Client: I have a nanobody designed against GL19547, a protein from the pseudoobscura subgroup of fruit flies.

The target sequence is: MSIQNLHTRDPFAEADAAGIQARPVHIRLQQRNGGRTITTVQGLSSGYDLKKVVRCCKKEFACNGTLLESPEYGQVIQLQGDQRLKIHQWLTKMQLASSDQLKVCGL

The starting nanobody is: QVQLQESGGGLVQPGGSLRLSCAASGDTFNVLLVGWYRQSPGKQRELVATINFFGNARHVYSVKGRFTISRENAKNAWYLQMNSLKPEDTGVYYCHAMQSVFDESWGQGTQVTVSS

Computed backbone of the complex, before any changes:
């Protein structure tokens, strides 16, 4: 029996456990022609100003990006390249999503 | 850059209430996250609550149900309503704002003292 307490403290963890109905946010890597990749982020709330999110991400990751709109999926952020780690860290640091919400998927 | 000024601190008896205000001036667009932190004597500054630019608020367990962070976009202001205050809530309360992962601003702090 080991006690693995590398509980780095998420200071919100106990409070968040009481409200477990977070919507999933999917971060996906897709490959395009010529070996180019894109990263998509799907499921952030439609009430958010996602153009502002894209603008911030383009600056901080030094990548191209755009906001797509789809009847099936709503607003989807698209970033050039493999930004999965960067966008995961950025969304959690800015508290736009919790780590438990984020579902990172490869090709 | 944004400049932050806290107000609303003071001396209050246990069980009392205070409302802290954080007013932003200067370059105030693109504030993505605001937090309230507190520092008790001899301790490190600790997070109390945050609110992001979509209005999602989060509170640490020790204050949940007693404190409420909120914002008023028209005034570039954020608030911490503090109810059912306890002596352990005593400390200097700081407003913190992020405009990006690189741009953070802190207020100068406001003293909250809870004692009989």
């Amino acid at each position: 029996m080991s006690i693995q307490n590398l509980h780095t403290r998420d200071p919100f963890a106990e409070a968040d456990a009481a409200g477990i109905q977070a919507r999933p946010v999917h971060i996906r890597l897709q490959q395009r022609n010529g070996g180019r990749t894109i990263t998509t982020v799907q499921g952030l709330s439609s009430g958010y100003d996602l153009k502002k999110v894209v603008r911030c991400c383009k600056k901080e990751f030094a990548c191209n990006g755009t906001l797509l709109e789809s009847p099936e999926y709503g607003q989807v952020i698209q970033l050039q390249g493999d930004q999965r780690l960067k966008i995961h860290q950025w969304l959690t640091k800015m508290q736009l999503a919790s780590s438990d919400q984020l579902k990172v998927c490869g090709l | 850059q944004v400049q932050l000024q806290e107000s609303g601190g003071g001396l209050v008896q246990p069980g009392g209430s205070l409302r802290l205000s954080c007013a932003a001036s200067g370059d105030t667009f693109n504030v993505l996250l605001v937090g309230w932190y507190r520092q008790s004597p001899g301790k490190q500054r600790e997070l109390v609550a945050t609110i992001n630019f979509f209005g999602n608020a989060r509170h640490v367990y020790s204050v949940k149900g007693r404190f409420t962070i909120s914002r008023e976009n028209a005034k570039n202001a954020w608030y911490l309503q503090m109810n059912s205050l306890k002596p352990e809530d005593t400390g200097v309360y700081y407003c913190h704002a992020m405009q990006s992962v690189f741009d953070e601003s802190w207020g100068q702090g406001t003293q909250v003292t809870v004692s009989s």

How does it sit?

Consultant: It has no reliable placement on the target, so I can't name any contacts. All structures and binding effects here are computed, not measured, and may be mistaken. Numbering runs sequentially along each chain, with no antibody scheme, and mutations are always in the binder.

Client: The first trial is L33I/H59N, in CDR1 and CDR2, where neither residue has a known partner. Is it worth pursuing for binding?

Consultant: No, it is predicted to bind worse. Moving the leucine's branch and replacing histidine with an amide leaves the pose unresolved, so the starting design stays.

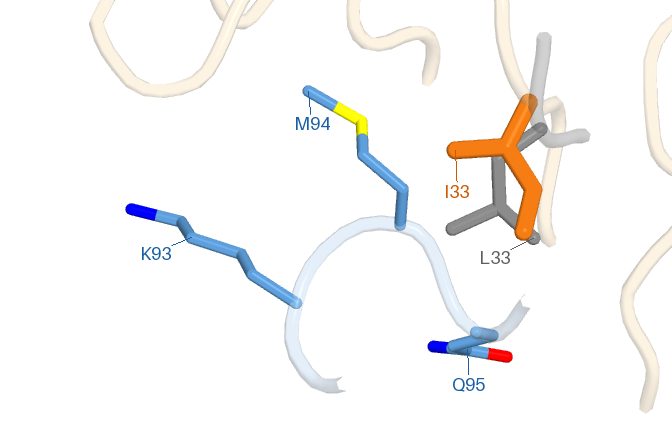
L33I near target Lys93, Met94 and Gln95, with the old side chain gray, the new one orange and target residues blue. These views use one predicted model apiece and draw its polar contacts as dashes; the text follows the consensus of the predictions, so the two can differ.

Client: Does V101T/F102P, at two CDR3 positions without established contacts, make the binder stick better?

Consultant: No, it makes predicted binding worse, again with no dependable pose. Proline restricts the backbone, but I can't separate its effect from the threonine's.

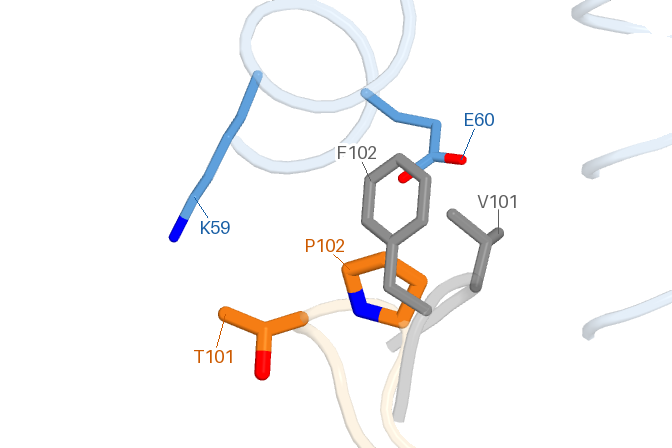
V101T/F102P near target Lys59 and Glu60, with the old binder laid onto the new pose.

Client: L32I/S100W changes CDR1 and CDR3 residues whose partners are unknown. Is binding enhanced?

Consultant: No, it is diminished in the prediction. Tryptophan offers a large surface to bury, yet no convincing interface forms.

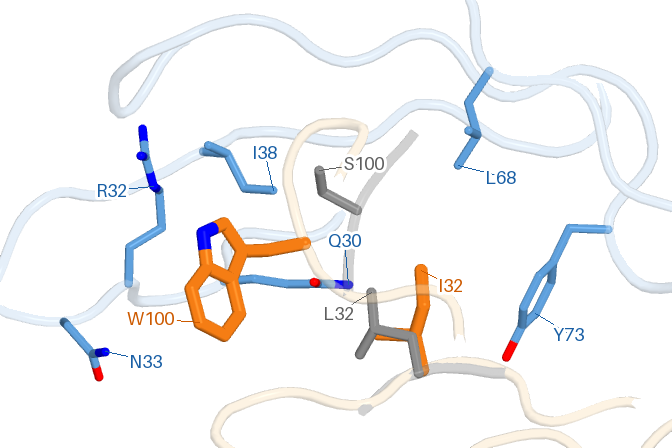
L32I/S100W near target Gln30, Arg32 and Tyr73, with the old binder laid onto the new pose.

Client: Is V31T/S100D, at similarly unplaced residues in those loops, worth pursuing?

Consultant: No, it is expected to bind worse. With an added hydroxyl and a negative charge, the placement remains uncertain.

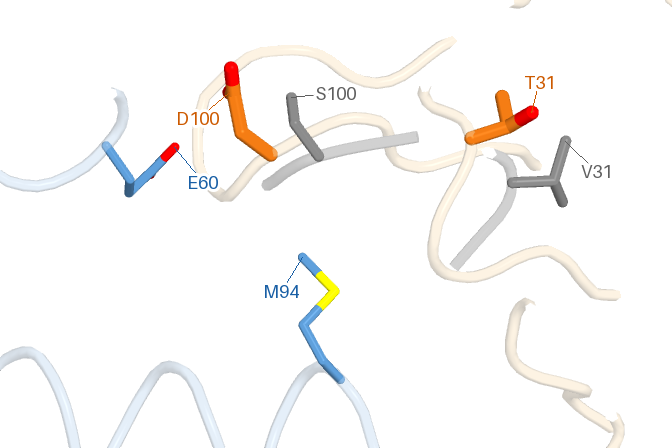
V31T/S100D near target Glu60 and Met94.

Client: Does L33E/F102Y help it stick? Neither hydrophobic residue has a defined contact.

Consultant: No, modelled binding gets worse. Both positions become more polar, but no trustworthy pose emerges to show why that matters.

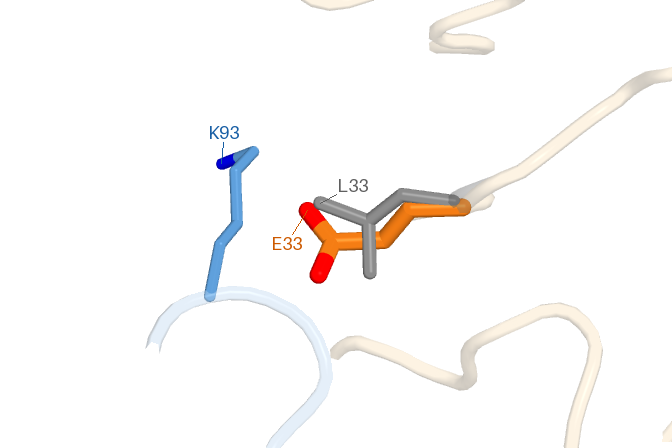
L33E near target Lys93, with the old binder laid onto the new pose.

Client: N52W/F53D/S100K alters two CDR2 residues and one in CDR3, all without known partners. Is binding enhanced?

Consultant: No, predicted binding is diminished. Shifting the aromatic bulk along CDR2 and adding charges still leaves the binder unplaced.

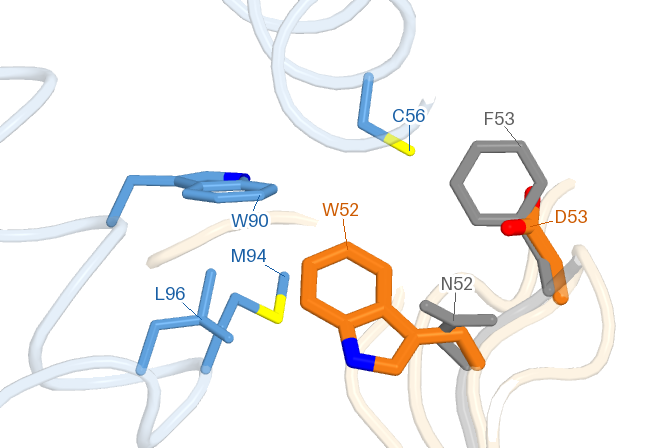
N52W/F53D near target Cys56, Trp90, Met94 and Leu96, with the old binder laid onto the new pose.

Client: Is N52Y/R58K worth pursuing? Both are CDR2 positions with no assigned contacts.

Consultant: No, it should bind worse, going by the prediction. It adds a ring and keeps the positive charge, but yields no interface firm enough to interpret.

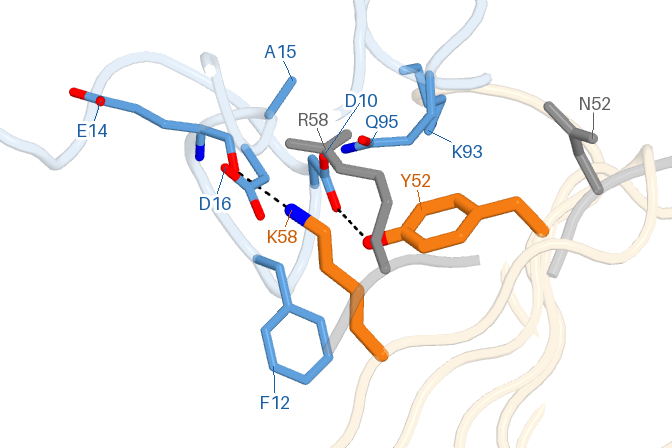
N52Y/R58K near target Phe12, Asp16 and Gln95.

Client: Does L33H/N56I, at unplaced residues in CDR1 and CDR2, make it stick better?

Consultant: No, computed binding worsens, and the pose is still unsettled. Every replacement of binder Leu33 so far has fared worse, though always alongside another mutation.

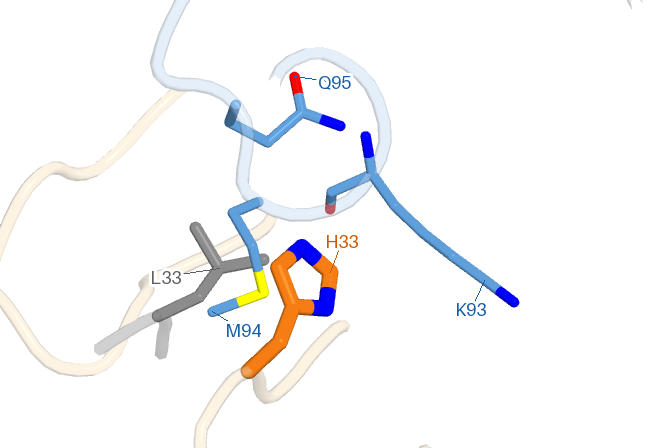
L33H near target Lys93, Met94 and Gln95.

Client: N30Q/F53W enlarges a residue in each of those loops, neither with a clear partner. Is binding enhanced?

Consultant: No, it is predicted to be essentially unaltered. The new Gln30 grazes target Cys56, and Trp53 rests against target Lys52. Those contacts bring no evident gain, so the starting design remains the best design so far.

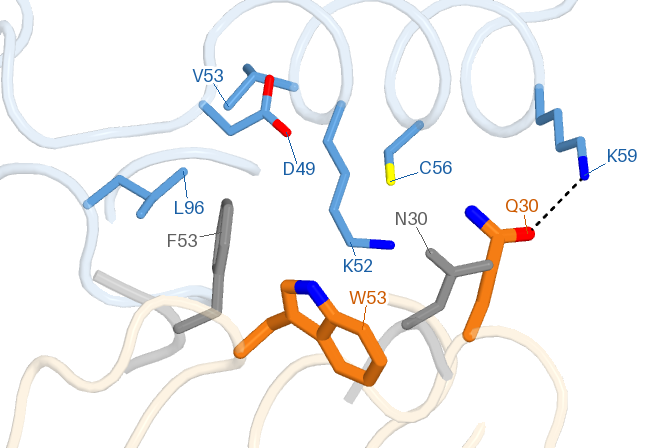
N30Q/F53W near target Lys52, Cys56 and Lys59.

Client: Is F54L/D103E worth pursuing? These CDR2 and CDR3 residues also lack established contacts.

Consultant: Yes, it is predicted to bind far better, and becomes the best design so far. The binder's Leu54 nestles against target Tyr48, Lys52 and Leu96, while its Glu103 makes no lasting contact. Leucine plausibly suits that largely hydrophobic patch, but the glutamate could act indirectly, so neither earns the credit alone.

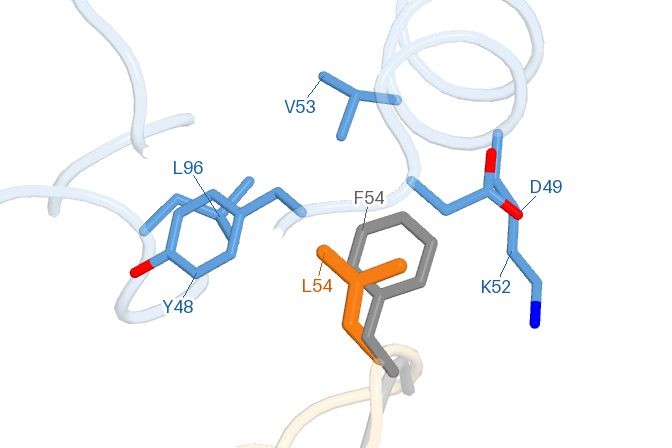
F54L near target Tyr48, Lys52 and Leu96, with the old binder laid onto the new pose.

Client: F29E/L54F replaces that leucine and CDR1's Phe29, which has no steady partner. Does it stick better?

Consultant: No, predicted binding stays roughly where it was, so the pair is set aside. The binder's Glu29 brushes target Lys52, and Phe54 lies against target Tyr48, Asp49, Val53 and Leu96. Binder Asn56 also gains a hydrogen bond to target Tyr48. The patch apparently accepts either hydrophobic side chain, which cautions against crediting leucine for the previous gain.

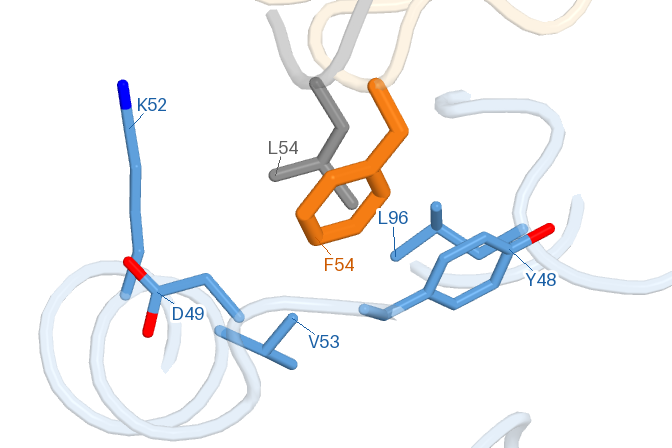
L54F near target Tyr48, Asp49, Val53 and Leu96.

Client: F29D/L32G changes the same phenylalanine and its CDR1 neighbor Leu32, which leans on target Met94. Is binding enhanced?

Consultant: Yes, it is enhanced in the prediction, and both mutations carry forward. The binder's Asp29 has no steady contact, and Gly32 only skims target Met94. Meanwhile binder Thr50 takes over from Arg58 in hydrogen bonding to target Gln95, and binder Phe53 reaches target Leu96. Less bulk in CDR1 may let CDR2 seat better.

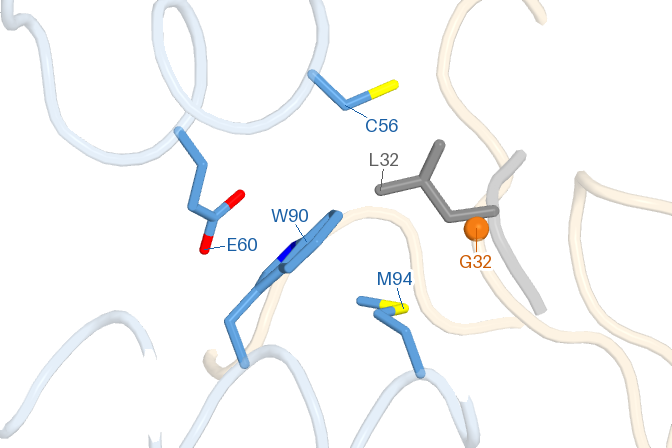
L32G near target Cys56, Glu60, Trp90 and Met94.

Client: What does F53L/N56Q/M98T replace, and is it worth pursuing?

Consultant: Binder Phe53 contacts target Lys52, Cys56, Trp90 and Leu96, with a backbone hydrogen bond to that lysine. Binder Asn56 just reaches target Tyr48, and Met98 in CDR3 rests on target Lys93 and Met94.

Yes, it is predicted to bind better, making it the best design so far. The new Leu53 fits against target Lys52, Val53 and Trp90, the longer Gln56 lies properly on target Tyr48, and Thr98 keeps methionine's partners. Binder Leu54 adds target Leu50, although binder Asn52 loses a hydrogen bond to the backbone of target Met94. A snugger CDR2 may explain the gain, but no mutation is isolated.

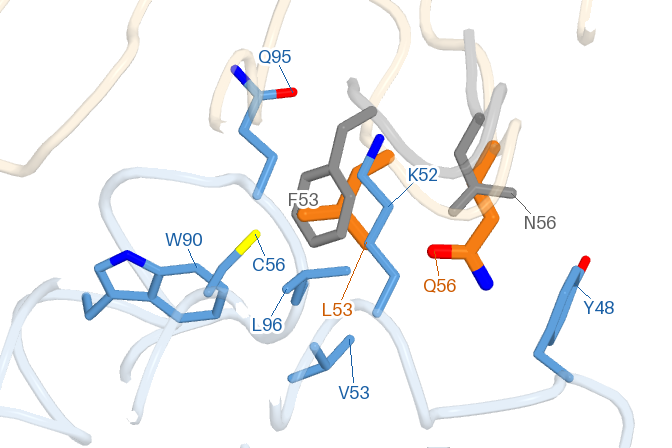
F53L/N56Q near target Tyr48, Lys52, Val53 and Trp90.

Client: T50I/L53W replaces that new leucine and binder Thr50, which touches target Phe12 and hydrogen bonds to target Gln95. Does it stick better?

Consultant: No, it makes predicted binding far worse, and the reliable pose is gone. Isoleucine lacks the hydroxyl for that hydrogen bond, and tryptophan may crowd the space between the target's helices. Either or both could be responsible, and neither is kept.

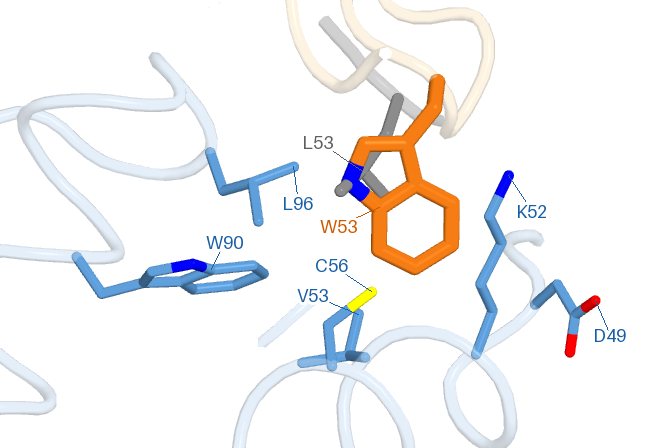
L53W near target Lys52, Val53, Cys56 and Trp90.

Client: In CDR1, Asp27 lightly touches target Lys59, and Asp29 now grazes target Lys52 and Cys56. Does D27E/D29S enhance binding?

Consultant: No, it is computed to be essentially unaltered, so both aspartates stay. The binder's Glu27 has no steady partner, and Ser29 brushes target Cys56 and Lys59. Binder Asn30 gains a hydrogen bond to target Lys59, while binder Arg71 comes near the like-charged target Lys52. These effects may cancel, or this edge may simply matter little.

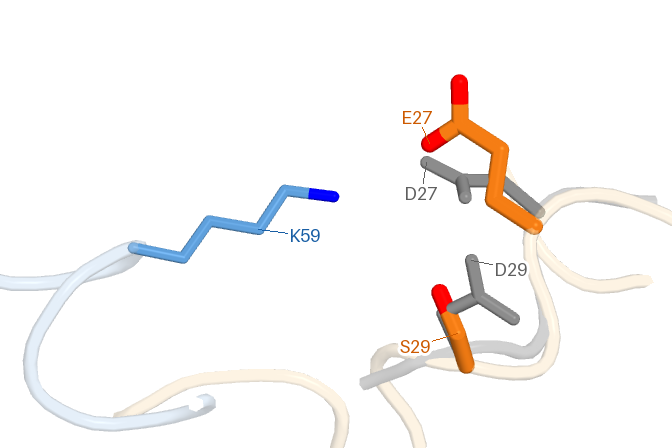
D27E/D29S near target Lys59.

Client: Is T28V/Q56L/A57T worth pursuing? Binder Gln56 lies on target Tyr48, while the other two have no consistent contact.

Consultant: No, it is predicted to bind worse and is dropped. The new Leu56 still meets target Tyr48, and Val28 and Thr57 remain unengaged. Binder Asn52 loses target Leu96, and binder Leu54 trades target Leu50 for Asp49. That suggests a less favorable CDR2 fit, despite the more hydrophobic residue at 56.

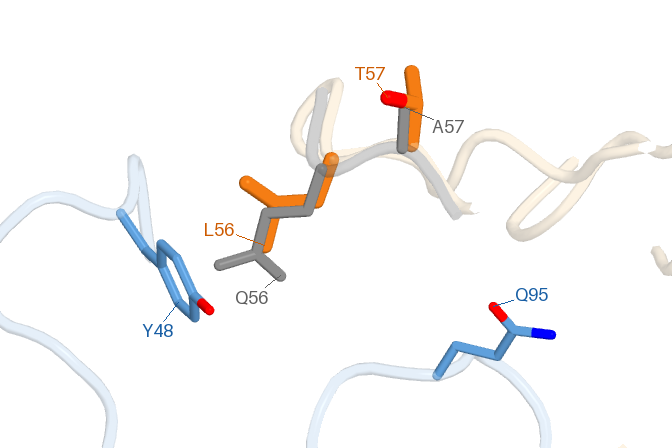
Q56L/A57T near target Tyr48 and Gln95.

Client: Binder Leu53 sits on target Lys52, Val53 and Trp90, and binder Arg58 rests on target Phe12 while forming a salt bridge with target Asp16. Does L53F/R58Y make it stick better?

Consultant: No, modelled binding is worse, so neither is kept. The pose shifts, Phe53 recovers its earlier contacts, and Tyr58 lies against target Pro11 and Glu14. Tyrosine cannot form the salt bridge, and binder Val101 loses its backbone hydrogen bond to target Glu60. Those losses are plausible causes, though the phenylalanine may contribute.

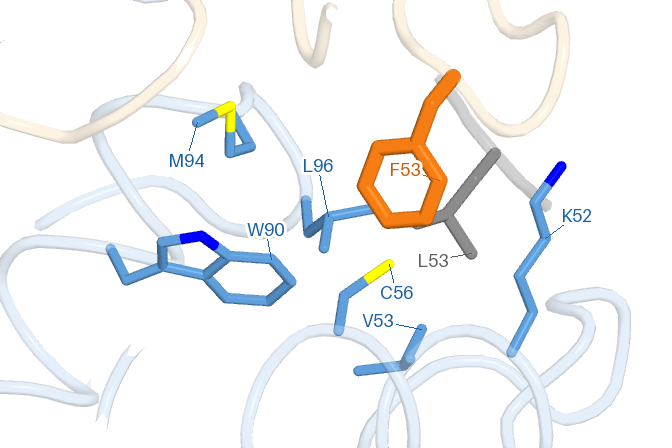
L53F near target Lys52, Cys56, Trp90 and Leu96.

Client: What do the residues in G32R/N52D/L54F touch beforehand, and is binding enhanced?

Consultant: Binder Gly32 skims target Met94. Binder Asn52 hydrogen bonds to the backbone of target Gln95 and touches target Leu96. Binder Leu54 meets target Tyr48, Leu50, Val53 and Leu96.

No, predicted binding is diminished, and the best design so far stands. The new Arg32 reaches target Cys56 and Met94 and forms a salt bridge with target Glu60, while Phe54 covers much the same patch as leucine. But Asp52 loses the hydrogen bond, and binder Leu53 and Gln56 come away from target Trp90 and Tyr48, respectively. Aspartate cannot donate a hydrogen bond as asparagine does, and its charge beside a leucine may be costly. A new salt bridge does not guarantee a net gain.

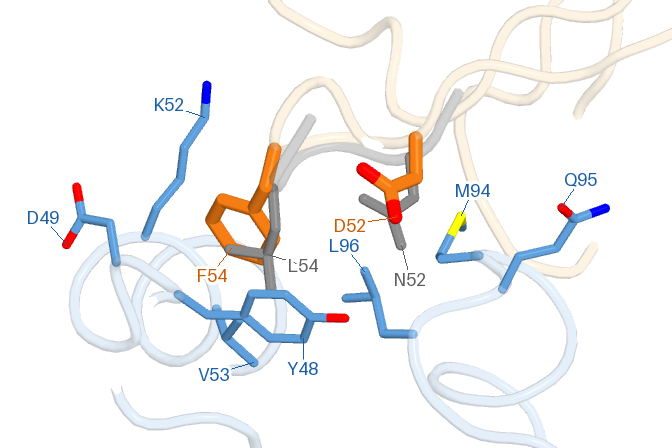
N52D/L54F near target Tyr48, Val53, Gln95 and Leu96.

Client: L53M/V101T changes the leucine on target Lys52, Val53 and Trp90, plus CDR3's Val101, which touches target Gln89 and Trp90 and makes that backbone bond to target Glu60. Is it worth pursuing?

Consultant: Not for binding, which is predicted to be about unchanged. The binder's Met53 contacts target Val53, Trp90 and Leu96, while Thr101 only grazes target Glu60. Binder Ser100 gains contacts with target Cys56 and Trp90, including a backbone hydrogen bond to the tryptophan, perhaps making up the loss. The pair is not adopted.

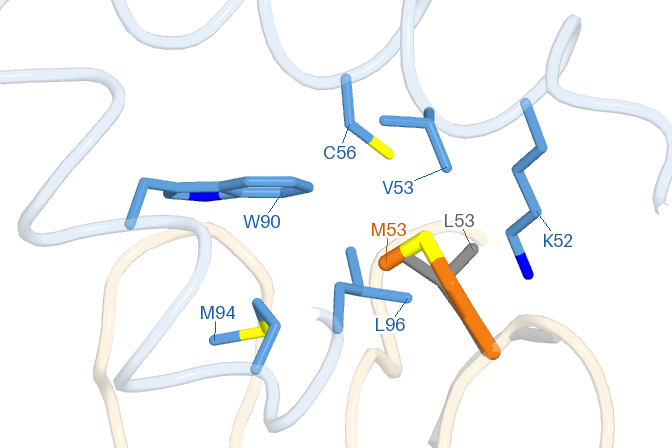
L53M near target Val53, Trp90 and Leu96.

Client: Which design is best overall?

Consultant: The one carrying F29D/L32G/F53L/F54L/N56Q/M98T/D103E. It is predicted to bind far better than the start, with a confidently modelled interface.

Its sequence is: QVQLQESGGGLVQPGGSLRLSCAASGDTDNVGLVGWYRQSPGKQRELVATINLLGQARHVYSVKGRFTISRENAKNAWYLQMNSLKPEDTGVYYCHATQSVFEESWGQGTQVTVSS

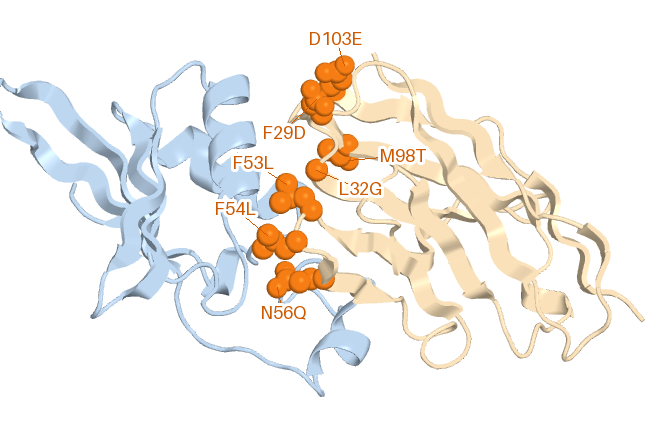
The whole final complex, with the target pale blue, the binder pale orange and side chains that differ from the start as orange spheres.

Client: What does this target want from a binder?

Consultant: The predictions favor an interface centered on CDR2. Hydrophobic side chains at binder positions 53 and 54 cover target Tyr48, Leu50, Lys52, Val53, Trp90 and Leu96. Leucine serves at both, with methionine at 53 and phenylalanine at 54 apparently tolerated. Around them, the favored polar residues are Thr50 and Asn52 for hydrogen bonds to target Gln95, Gln56 against target Tyr48, and Arg58 to pair with target Asp16.

The binder's Leu33 and Thr98 lie on target Met94, its Val101 meets target Glu60, Gln89 and Trp90, and its framework Leu47 and Val60 cover target Pro11 and Phe12. The best design also keeps position 32 small and has Glu103, whose role the contacts don't explain.

The predictions argue against removing the hydrogen bonding groups at binder positions 50 and 52 or the positive charge at 58, and against bulky rings at 53 in this pose. Every trial combines mutations, so each of these preferences is an inference.